Client: Which surface of the target does the binder cover?

Consultant: The target is a PepSY domain-containing protein from Bacillaceae. The site in question is one face of a helix near its N-terminus, together with a loop and strand from later in the chain. All structures and binding outcomes here are computed predictions, not measurements.

Client: The target sequence is MSKKEEDKIVQRSTQLAKAYFKEKLGYEIIVNKHEFTSRTNGTEIFIYGYEKGDKENKVSATIDYSGDEYKVQMVGIDKKVK

The starting nanobody, numbered sequentially rather than by an antibody scheme, is QVQLVESGGGLVQSGDSLRLSCTASGRTFGISLMGWYRQAPGKRRELVADILSDGDTNYADSVKGRFTISRDNTKDTVYLQMNSLKPEDTAVYYCNAQDFKRDAKYWGKGTQVTVSS

Computed backbone of the complex, before any changes:
């Protein structure tokens, strides 16, 4: 997969993760990391970040980019106590 | 519970412009994402452009600079302004809407755009 193609997947997946957290869960998030799966036939990207205004409230989303529309497969919230 | 109705398709010449419209009706509160996909004969359906309720847009590389998506939330309507049309843009254009809160997706029946050389 080319670098240009990867960048488009990252851009779209970041957009979807932000919208999903805001519209479904009421969280505004900052995305700061992504990770493509290395699994066989991998078509998932992991988006990581935190709640805007609370960096200890870590969030994640798993997005399947294999089809003509990207699908949010799951989301995670892992608040870290200092 | 949401119906999407597309309009604005047709037969045009290379270099012409068209504007597509798609209006959502029914339970339209909370539609998060509206957009356009297209499918040409023998090809997979592909995203053309979409727009979130807050105005953030995304475009396929093949249409950047030529197509503009916009949205009127008071009318639950999304528009696709298609300029500098090429024969490669020939496809059925489908409206799509997604409501993330209800986990619901809706598709229109499509409108044909044909661009002749």
């Amino acid at each position: 997969m080319s670098k240009k193609e990867e960048d488009k997947i990252v851009q779209r997946s970041t957009q979807l993760a932000k919208a999903y957290f805001k519209e479904k869960l009421g969280y505004e998030i900052i995305v700061n990391k992504h990770e493509f799966t290395s699994r066989t036939n991998g078509t998932e990207i992991f988006i990581y970040g935190y709640e805007k205004g609370d960096k200890e409230n870590k969030v994640s989303a798993t997005i399947d980019y294999s089809g003509d529309e990207y699908k949010v497969q799951m989301v995670g919230i892992d608040k870290k106590v200092k | 519970q949401v119906q999407l109705v597309e309009s604005g398709g047709g037969l045009v010449q290379s270099g012409d412009s068209l504007r597509l419209s798609c209006t959502a009706s029914g339970r339209t509160f909370g539609i998060s994402l509206m957009g356009w996909y297209r499918q040409a004969p023998g090809k997979r359906r592909e995203l053309v452009a979409d727009i979130l309720s807050d105005g953030d847009t995304n475009y396929a590389d093949s249409v950047k600079g030529r197509f503009t998506i916009s949205r009127d939330n008071t009318k639950d309507t999304v528009y696709l302004q298609m300029n500098s049309l090429k024969p490669e843009d020939t496809a059925v254009y489908y409206c799509n809407a997604q409501d993330f809160k209800r986990d619901a997706k809706y598709w229109g029946k499509g409108t044909q755009v044909t661009v002749s050389s």

Is Phe100Arg, in the binder's CDR3, a stronger binder than this starting reference?

Consultant: No, it is predicted to be weaker. The edit trades an aromatic ring for a flexible positive side chain. Neither the start nor the mutant has a reliable position on the target, so contacts cannot explain the loss.

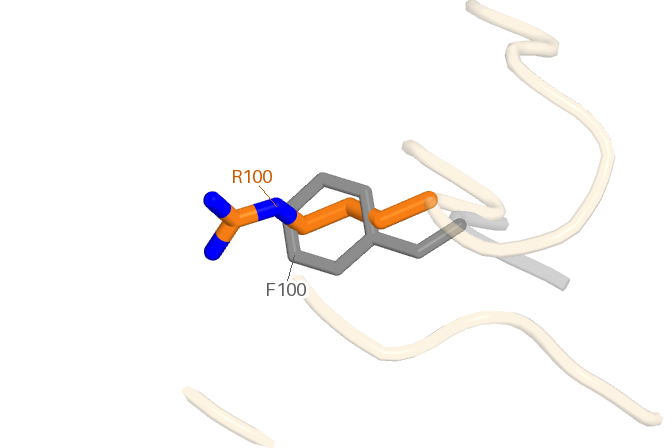
Phe100Arg, with no target residue near enough to draw; close-ups show old side chains in gray, new ones in orange and target residues in blue. Here and below, any dashes link polar atoms that lie close in one sampled model; some don't hold up in repeat predictions, and the text doesn't count them.

Client: Does Ser32Met + Asp50Glu + Asp56His + Asp103Ser bind more tightly or more loosely?

Consultant: More loosely, by prediction. These edits span all three CDRs, removing two negative charges and lengthening another acidic side chain. The placement stays uncertain, and no single edit can be blamed.

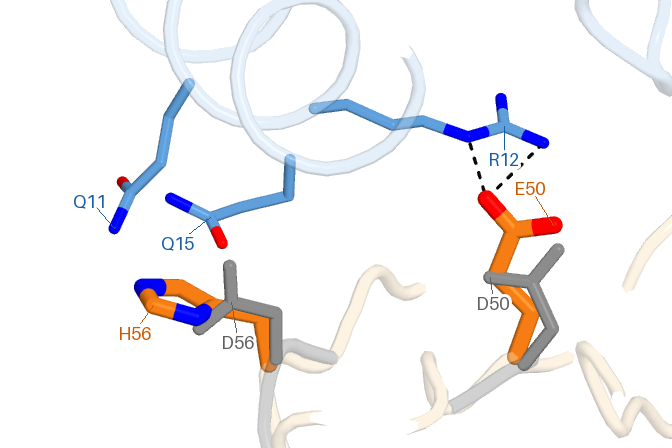
Asp56His and Asp50Glu, overlaid near target Gln11, Arg12 and Gln15.

Client: Is Leu52Asp + Asn58Asp + Gln98Phe + Asp103Thr an improvement?

Consultant: No, it is a predicted step backward. CDR2 gains two acids, one replacing a hydrophobic leucine, while CDR3 becomes less polar. There are no dependable contacts to interpret.

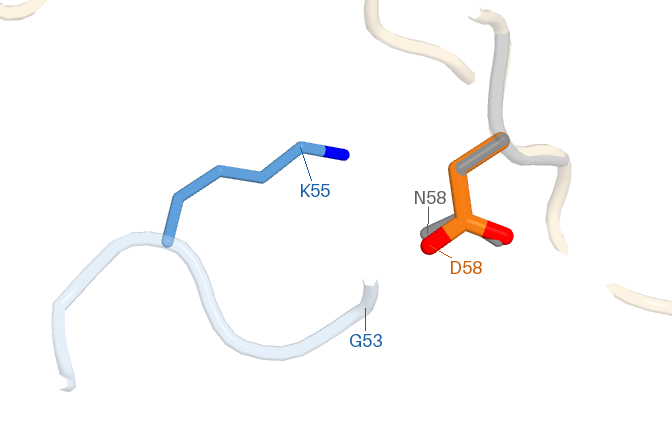
Asn58Asp, overlaid near target Gly53 and Lys55.

Client: Is Ser32His favourable or unfavourable for binding?

Consultant: Unfavourable, as modelled. A small hydroxyl side chain in CDR1 becomes a larger polar ring, and the binder still finds no settled position.

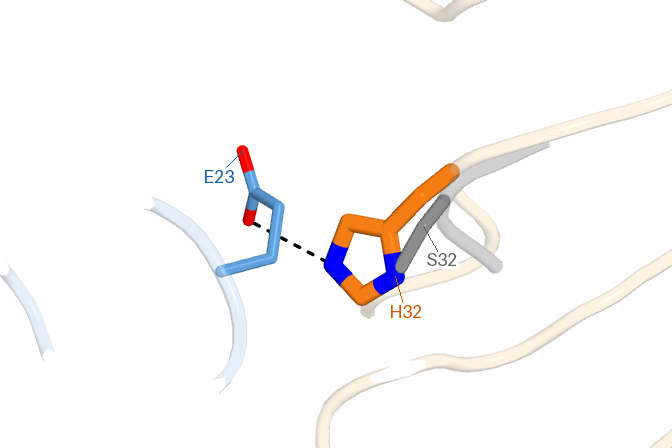
Ser32His with target Glu23.

Client: Is Ser32Glu + Leu33Pro + Asn58Gly + Lys101Arg stronger than the reference?

Consultant: No, the prediction is weaker. Proline restricts the CDR1 backbone and glycine loosens that of CDR2, so loop shapes could change as well as charge. Without a trustworthy complex, that remains a guess.

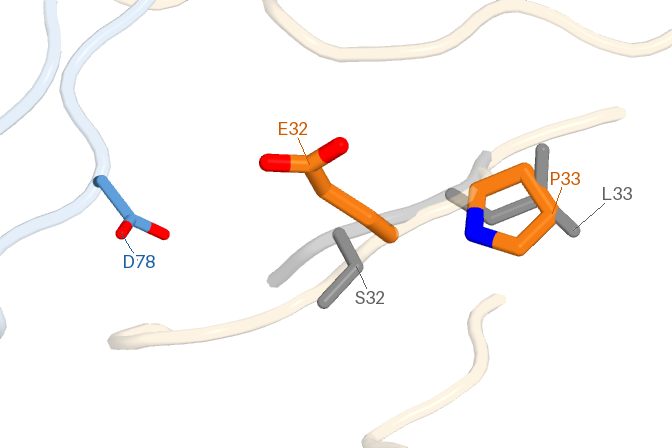
Ser32Glu and Leu33Pro, overlaid near target Asp78.

Client: Does Asp56Tyr + Phe100Tyr + Lys101Glu + Lys105Gln tighten or loosen binding?

Consultant: It is expected to loosen it. Besides introducing two tyrosines, the mutant reverses one positive charge in CDR3 and removes another. How it meets the target is unresolved.

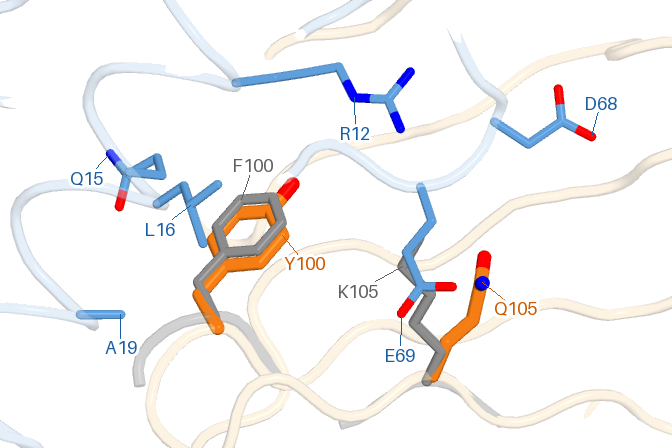
Phe100Tyr and Lys105Gln, overlaid near target Arg12, Gln15, Leu16, Ala19, Asp68 and Glu69.

Client: Does Phe100Ala improve on the reference?

Consultant: No, computed binding falls. A methyl group, like arginine earlier, does worse than phenylalanine. That suggests the ring is useful, although no partner for it can be identified from these models.

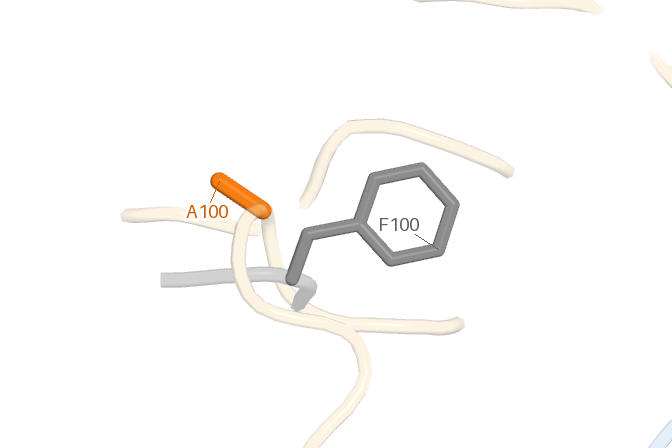
Phe100Ala, with no target residue near enough to draw.

Client: How would you class Ser32Phe, favourable or unfavourable?

Consultant: Unfavourable in the prediction, again without a clear placement. Both histidine and phenylalanine lose as single edits, so this CDR1 position may have little use for bulk.

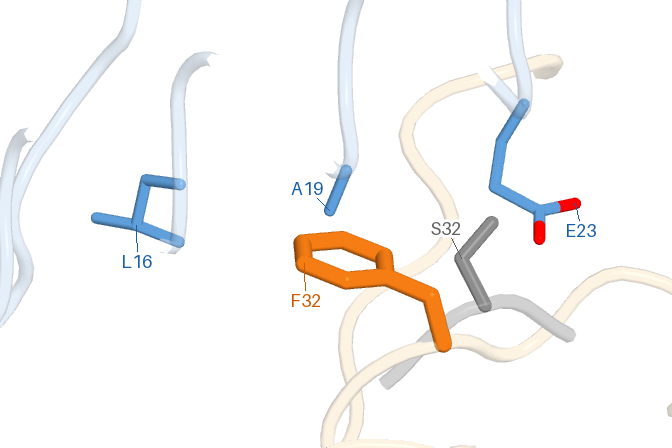
Ser32Phe with target Leu16, Ala19 and Glu23.

Client: Does Thr57Ile + Phe100Glu + Asp103Glu + Lys105Tyr make a stronger binder?

Consultant: No, it is modelled as weaker. CDR2 loses a hydroxyl, and CDR3 becomes more negative as its phenylalanine gives way to an acid and a lysine to tyrosine. The complex is too uncertain to give a cause.

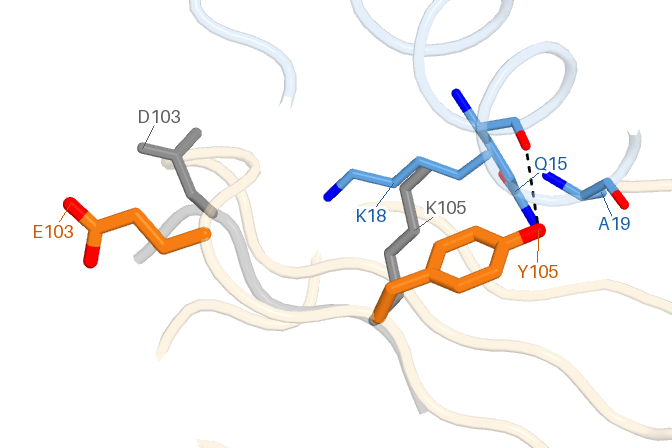
Lys105Tyr and Asp103Glu, overlaid near target Gln15, Lys18 and Ala19.

Client: Is binding tighter or looser with Asp50Ile + Leu52Ala + Ser53Thr + Phe100Tyr?

Consultant: Looser, according to the prediction. CDR2 loses an acid and most of its leucine side chain, alongside two milder changes. No reliable interface emerges to tell their effects apart.

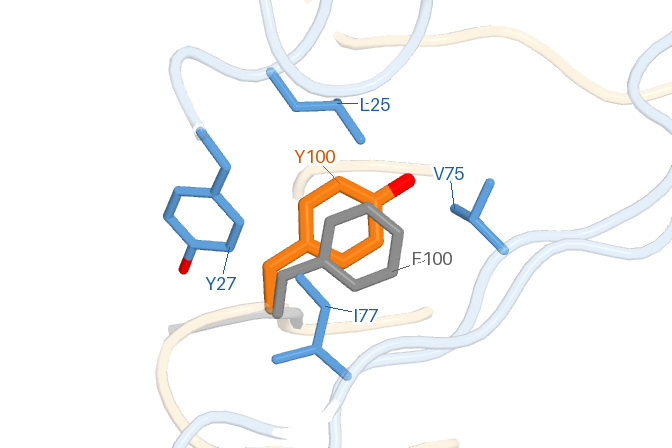
Phe100Tyr, overlaid near target Leu25, Tyr27, Val75 and Ile77.

Client: Is Ser53Arg an improvement over the reference?

Consultant: Yes, a predicted improvement, and it becomes the new reference. With serine at this CDR2 position, the binder has no definite placement. With arginine it does, and Arg53 forms a salt bridge with Glu23 on the target helix. The long, positive side chain plausibly reaches an acid that serine cannot pair with in the same way, anchoring the binder.

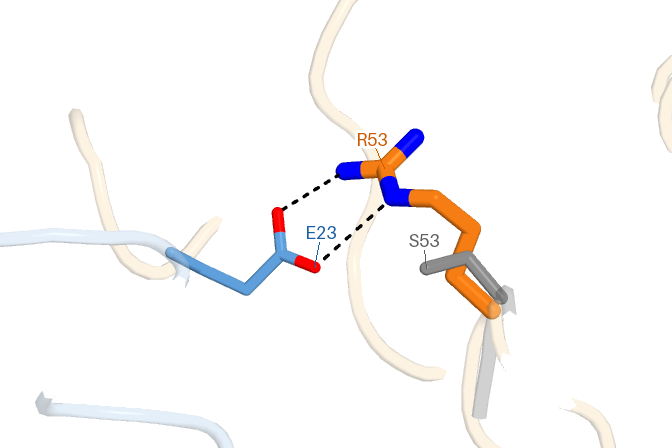
Ser53Arg with target Glu23.

Client: Is Arg53Tyr favourable or unfavourable?

Consultant: Strongly unfavourable, as computed. The salt bridge to target Glu23 goes, and the whole placement becomes uncertain again. Tyrosine is large and can donate a hydrogen bond, but it is uncharged. Together with the serine result, this suggests that positive charge with enough reach is what counts. Arg53 stays.

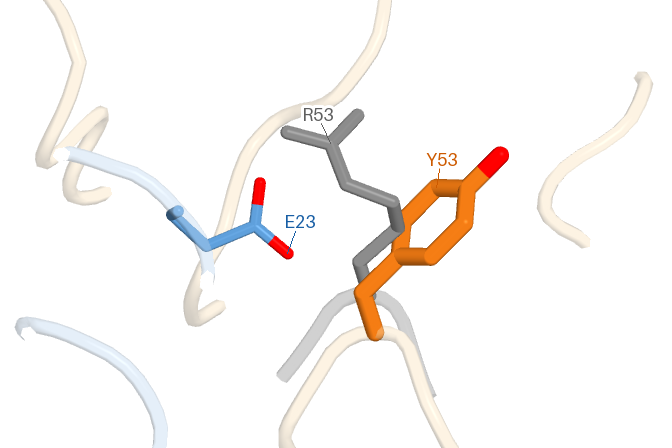
Arg53Tyr with target Glu23.

Client: Is Leu52Phe + Asp56Thr + Asn58Trp + Tyr59Gln a stronger binder than the reference?

Consultant: Yes, it is predicted to be stronger, and all four CDR2 edits carry forward. Leu52 rests against target Gln15 and Ala19, and Phe52 keeps those contacts while extending to Leu16. Trp58 lies against target Arg12 as Asn58 does, but offers a broad ring of the kind that suits arginine. Thr56 keeps the contact that Asp56 has with target Gln15. At position 59, a backbone hydrogen bond to target Lys8 is lost, and glutamine makes no lasting contact.

Elsewhere, binder Arg53 now nestles against Glu23, and binder Phe100 reaches Leu16. Better coverage of the helix is a reasonable explanation, but no one edit can take the credit.

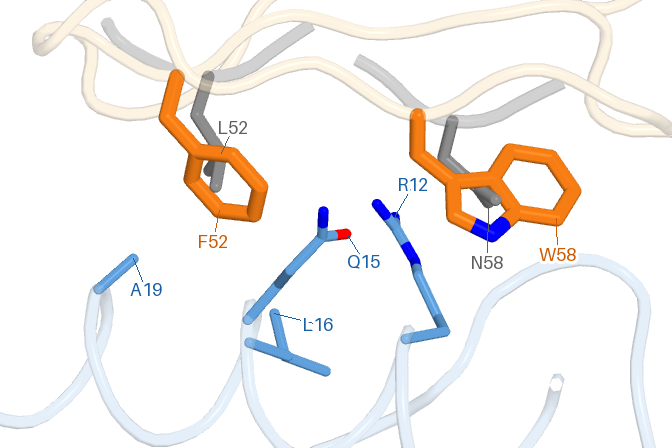
Leu52Phe and Asn58Trp with target Arg12, Gln15, Leu16 and Ala19.

Client: Does Ser32Gly + Arg53Ile + Phe100Ile + Lys101Glu bind more tightly or more loosely?

Consultant: Far more loosely in the prediction, with no dependable placement left. In the reference, all four binder residues meet target Glu23. Ser32 leans on it, Arg53 makes the salt bridge, Phe100 spans it along with Leu16, Ala19 and Tyr20, and Lys101 grazes it and Lys24. The mutant removes the bridge and the ring, and puts an acid where it could repel Glu23. Losing Arg53 might be enough, judging by the tyrosine mutant, but the effects are not separated here.

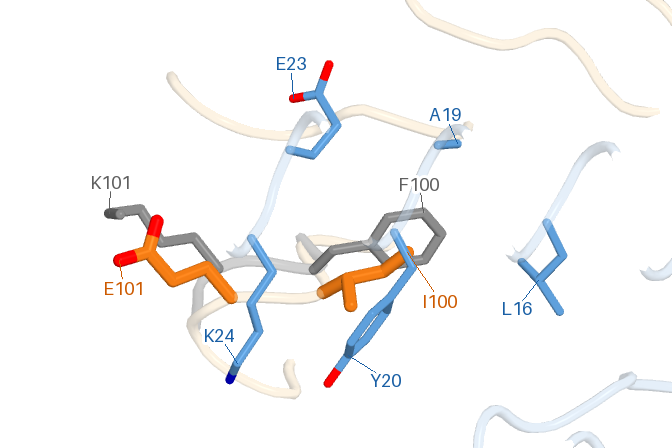
Phe100Ile and Lys101Glu, overlaid near target Leu16, Ala19, Tyr20, Glu23 and Lys24.

Client: Is Asp50Glu + Phe52Leu + Phe100His + Asp103Leu an improvement?

Consultant: No, it is a large predicted step backward, and the binder loses its defined position despite keeping Arg53. In the reference, binder Asp50 forms a salt bridge with target Arg12, and binder Asp103 with target Lys24. Leucine cannot make such a bridge, and the longer glutamate may fit poorly. Both phenylalanines over target Leu16 and Ala19 also give way to smaller side chains. Whichever edit matters most, the arginine anchor appears to need support.

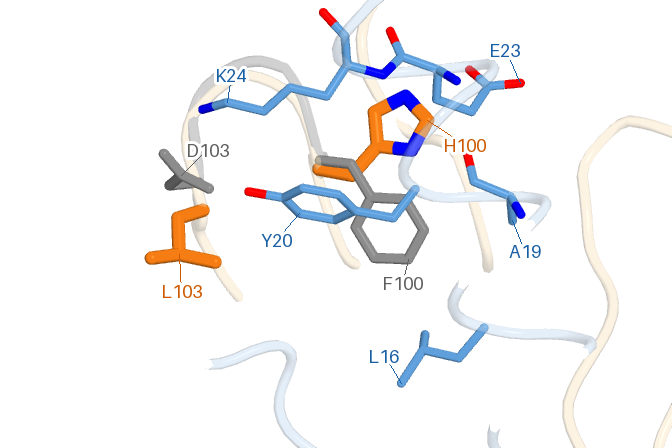
Phe100His and Asp103Leu, overlaid near target Leu16, Ala19, Tyr20, Glu23 and Lys24.

Client: Is Thr56Asp favourable or unfavourable for binding?

Consultant: Favourable, as modelled, so it joins the reference. Thr56 only rests against target Gln15, whereas Asp56 keeps that contact and adds a hydrogen bond. A carboxylate is a good acceptor for a glutamine amide, which may explain the gain. Binder Ser32 also gains a hydrogen bond to Glu23, while Phe100 slips off Leu16. This edit restores the starting residue, so the earlier four-edit CDR2 mutant probably gains in spite of its threonine.

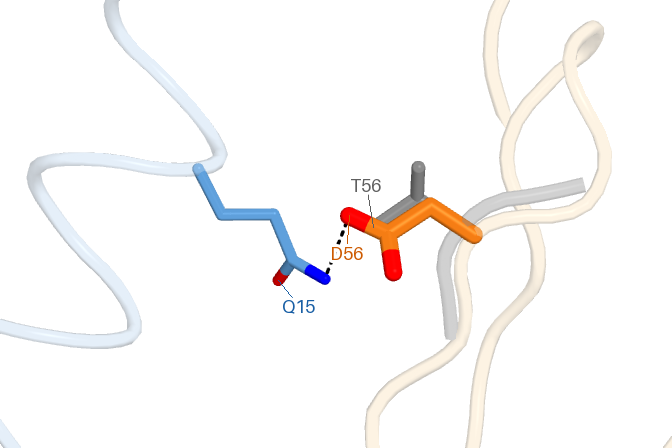
Thr56Asp with target Gln15.

Client: Which design is best overall?

Consultant: That one, which is the start with Leu52Phe + Ser53Arg + Asn58Trp + Tyr59Gln. Its predicted binding is far better than the start's, and its interface is modelled with confidence.

Its sequence is QVQLVESGGGLVQSGDSLRLSCTASGRTFGISLMGWYRQAPGKRRELVADIFRDGDTWQADSVKGRFTISRDNTKDTVYLQMNSLKPEDTAVYYCNAQDFKRDAKYWGKGTQVTVSS

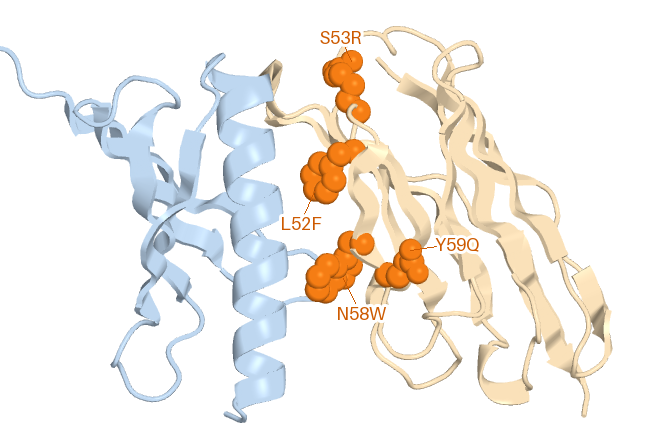
The whole final complex, with the target pale blue, the binder pale orange and side chains that differ from the start as orange spheres.

Client: What does this target want from a binder?

Consultant: The predictions favour aromatic cover over the middle of the helix, flanked by matching charges. The clearest preference is for a long positive side chain, binder Arg53, at target Glu23, where the small Ser32 also hydrogen-bonds. Binder Phe52 covers target Gln15, Leu16 and Ala19, Phe100 covers Ala19, Tyr20 and Glu23, and Trp58 lies along Lys8, Gln11 and Arg12. Target Gln15 favours an acceptor, binder Asp56, and also bonds to the backbone of Thr57.

The helix's positive residues meet binder acids: Lys8 pairs with Asp61, Arg12 with Asp50, and Lys24 with Asp103, which also hydrogen-bonds to target Tyr20. On the target's acidic loop, Asp68 pairs with framework Arg45 and Glu69 with CDR3 Lys105, while framework Tyr37 rests against both. These pairings come from the modelled complex, and no single edit tests them.

The predictions argue against uncharged residues at binder position 53, bulky rings at 32, replacing Phe100, and threonine in place of Asp56. More tentatively, avoid removing the acids that face the target's positive residues or placing a new one beside Glu23.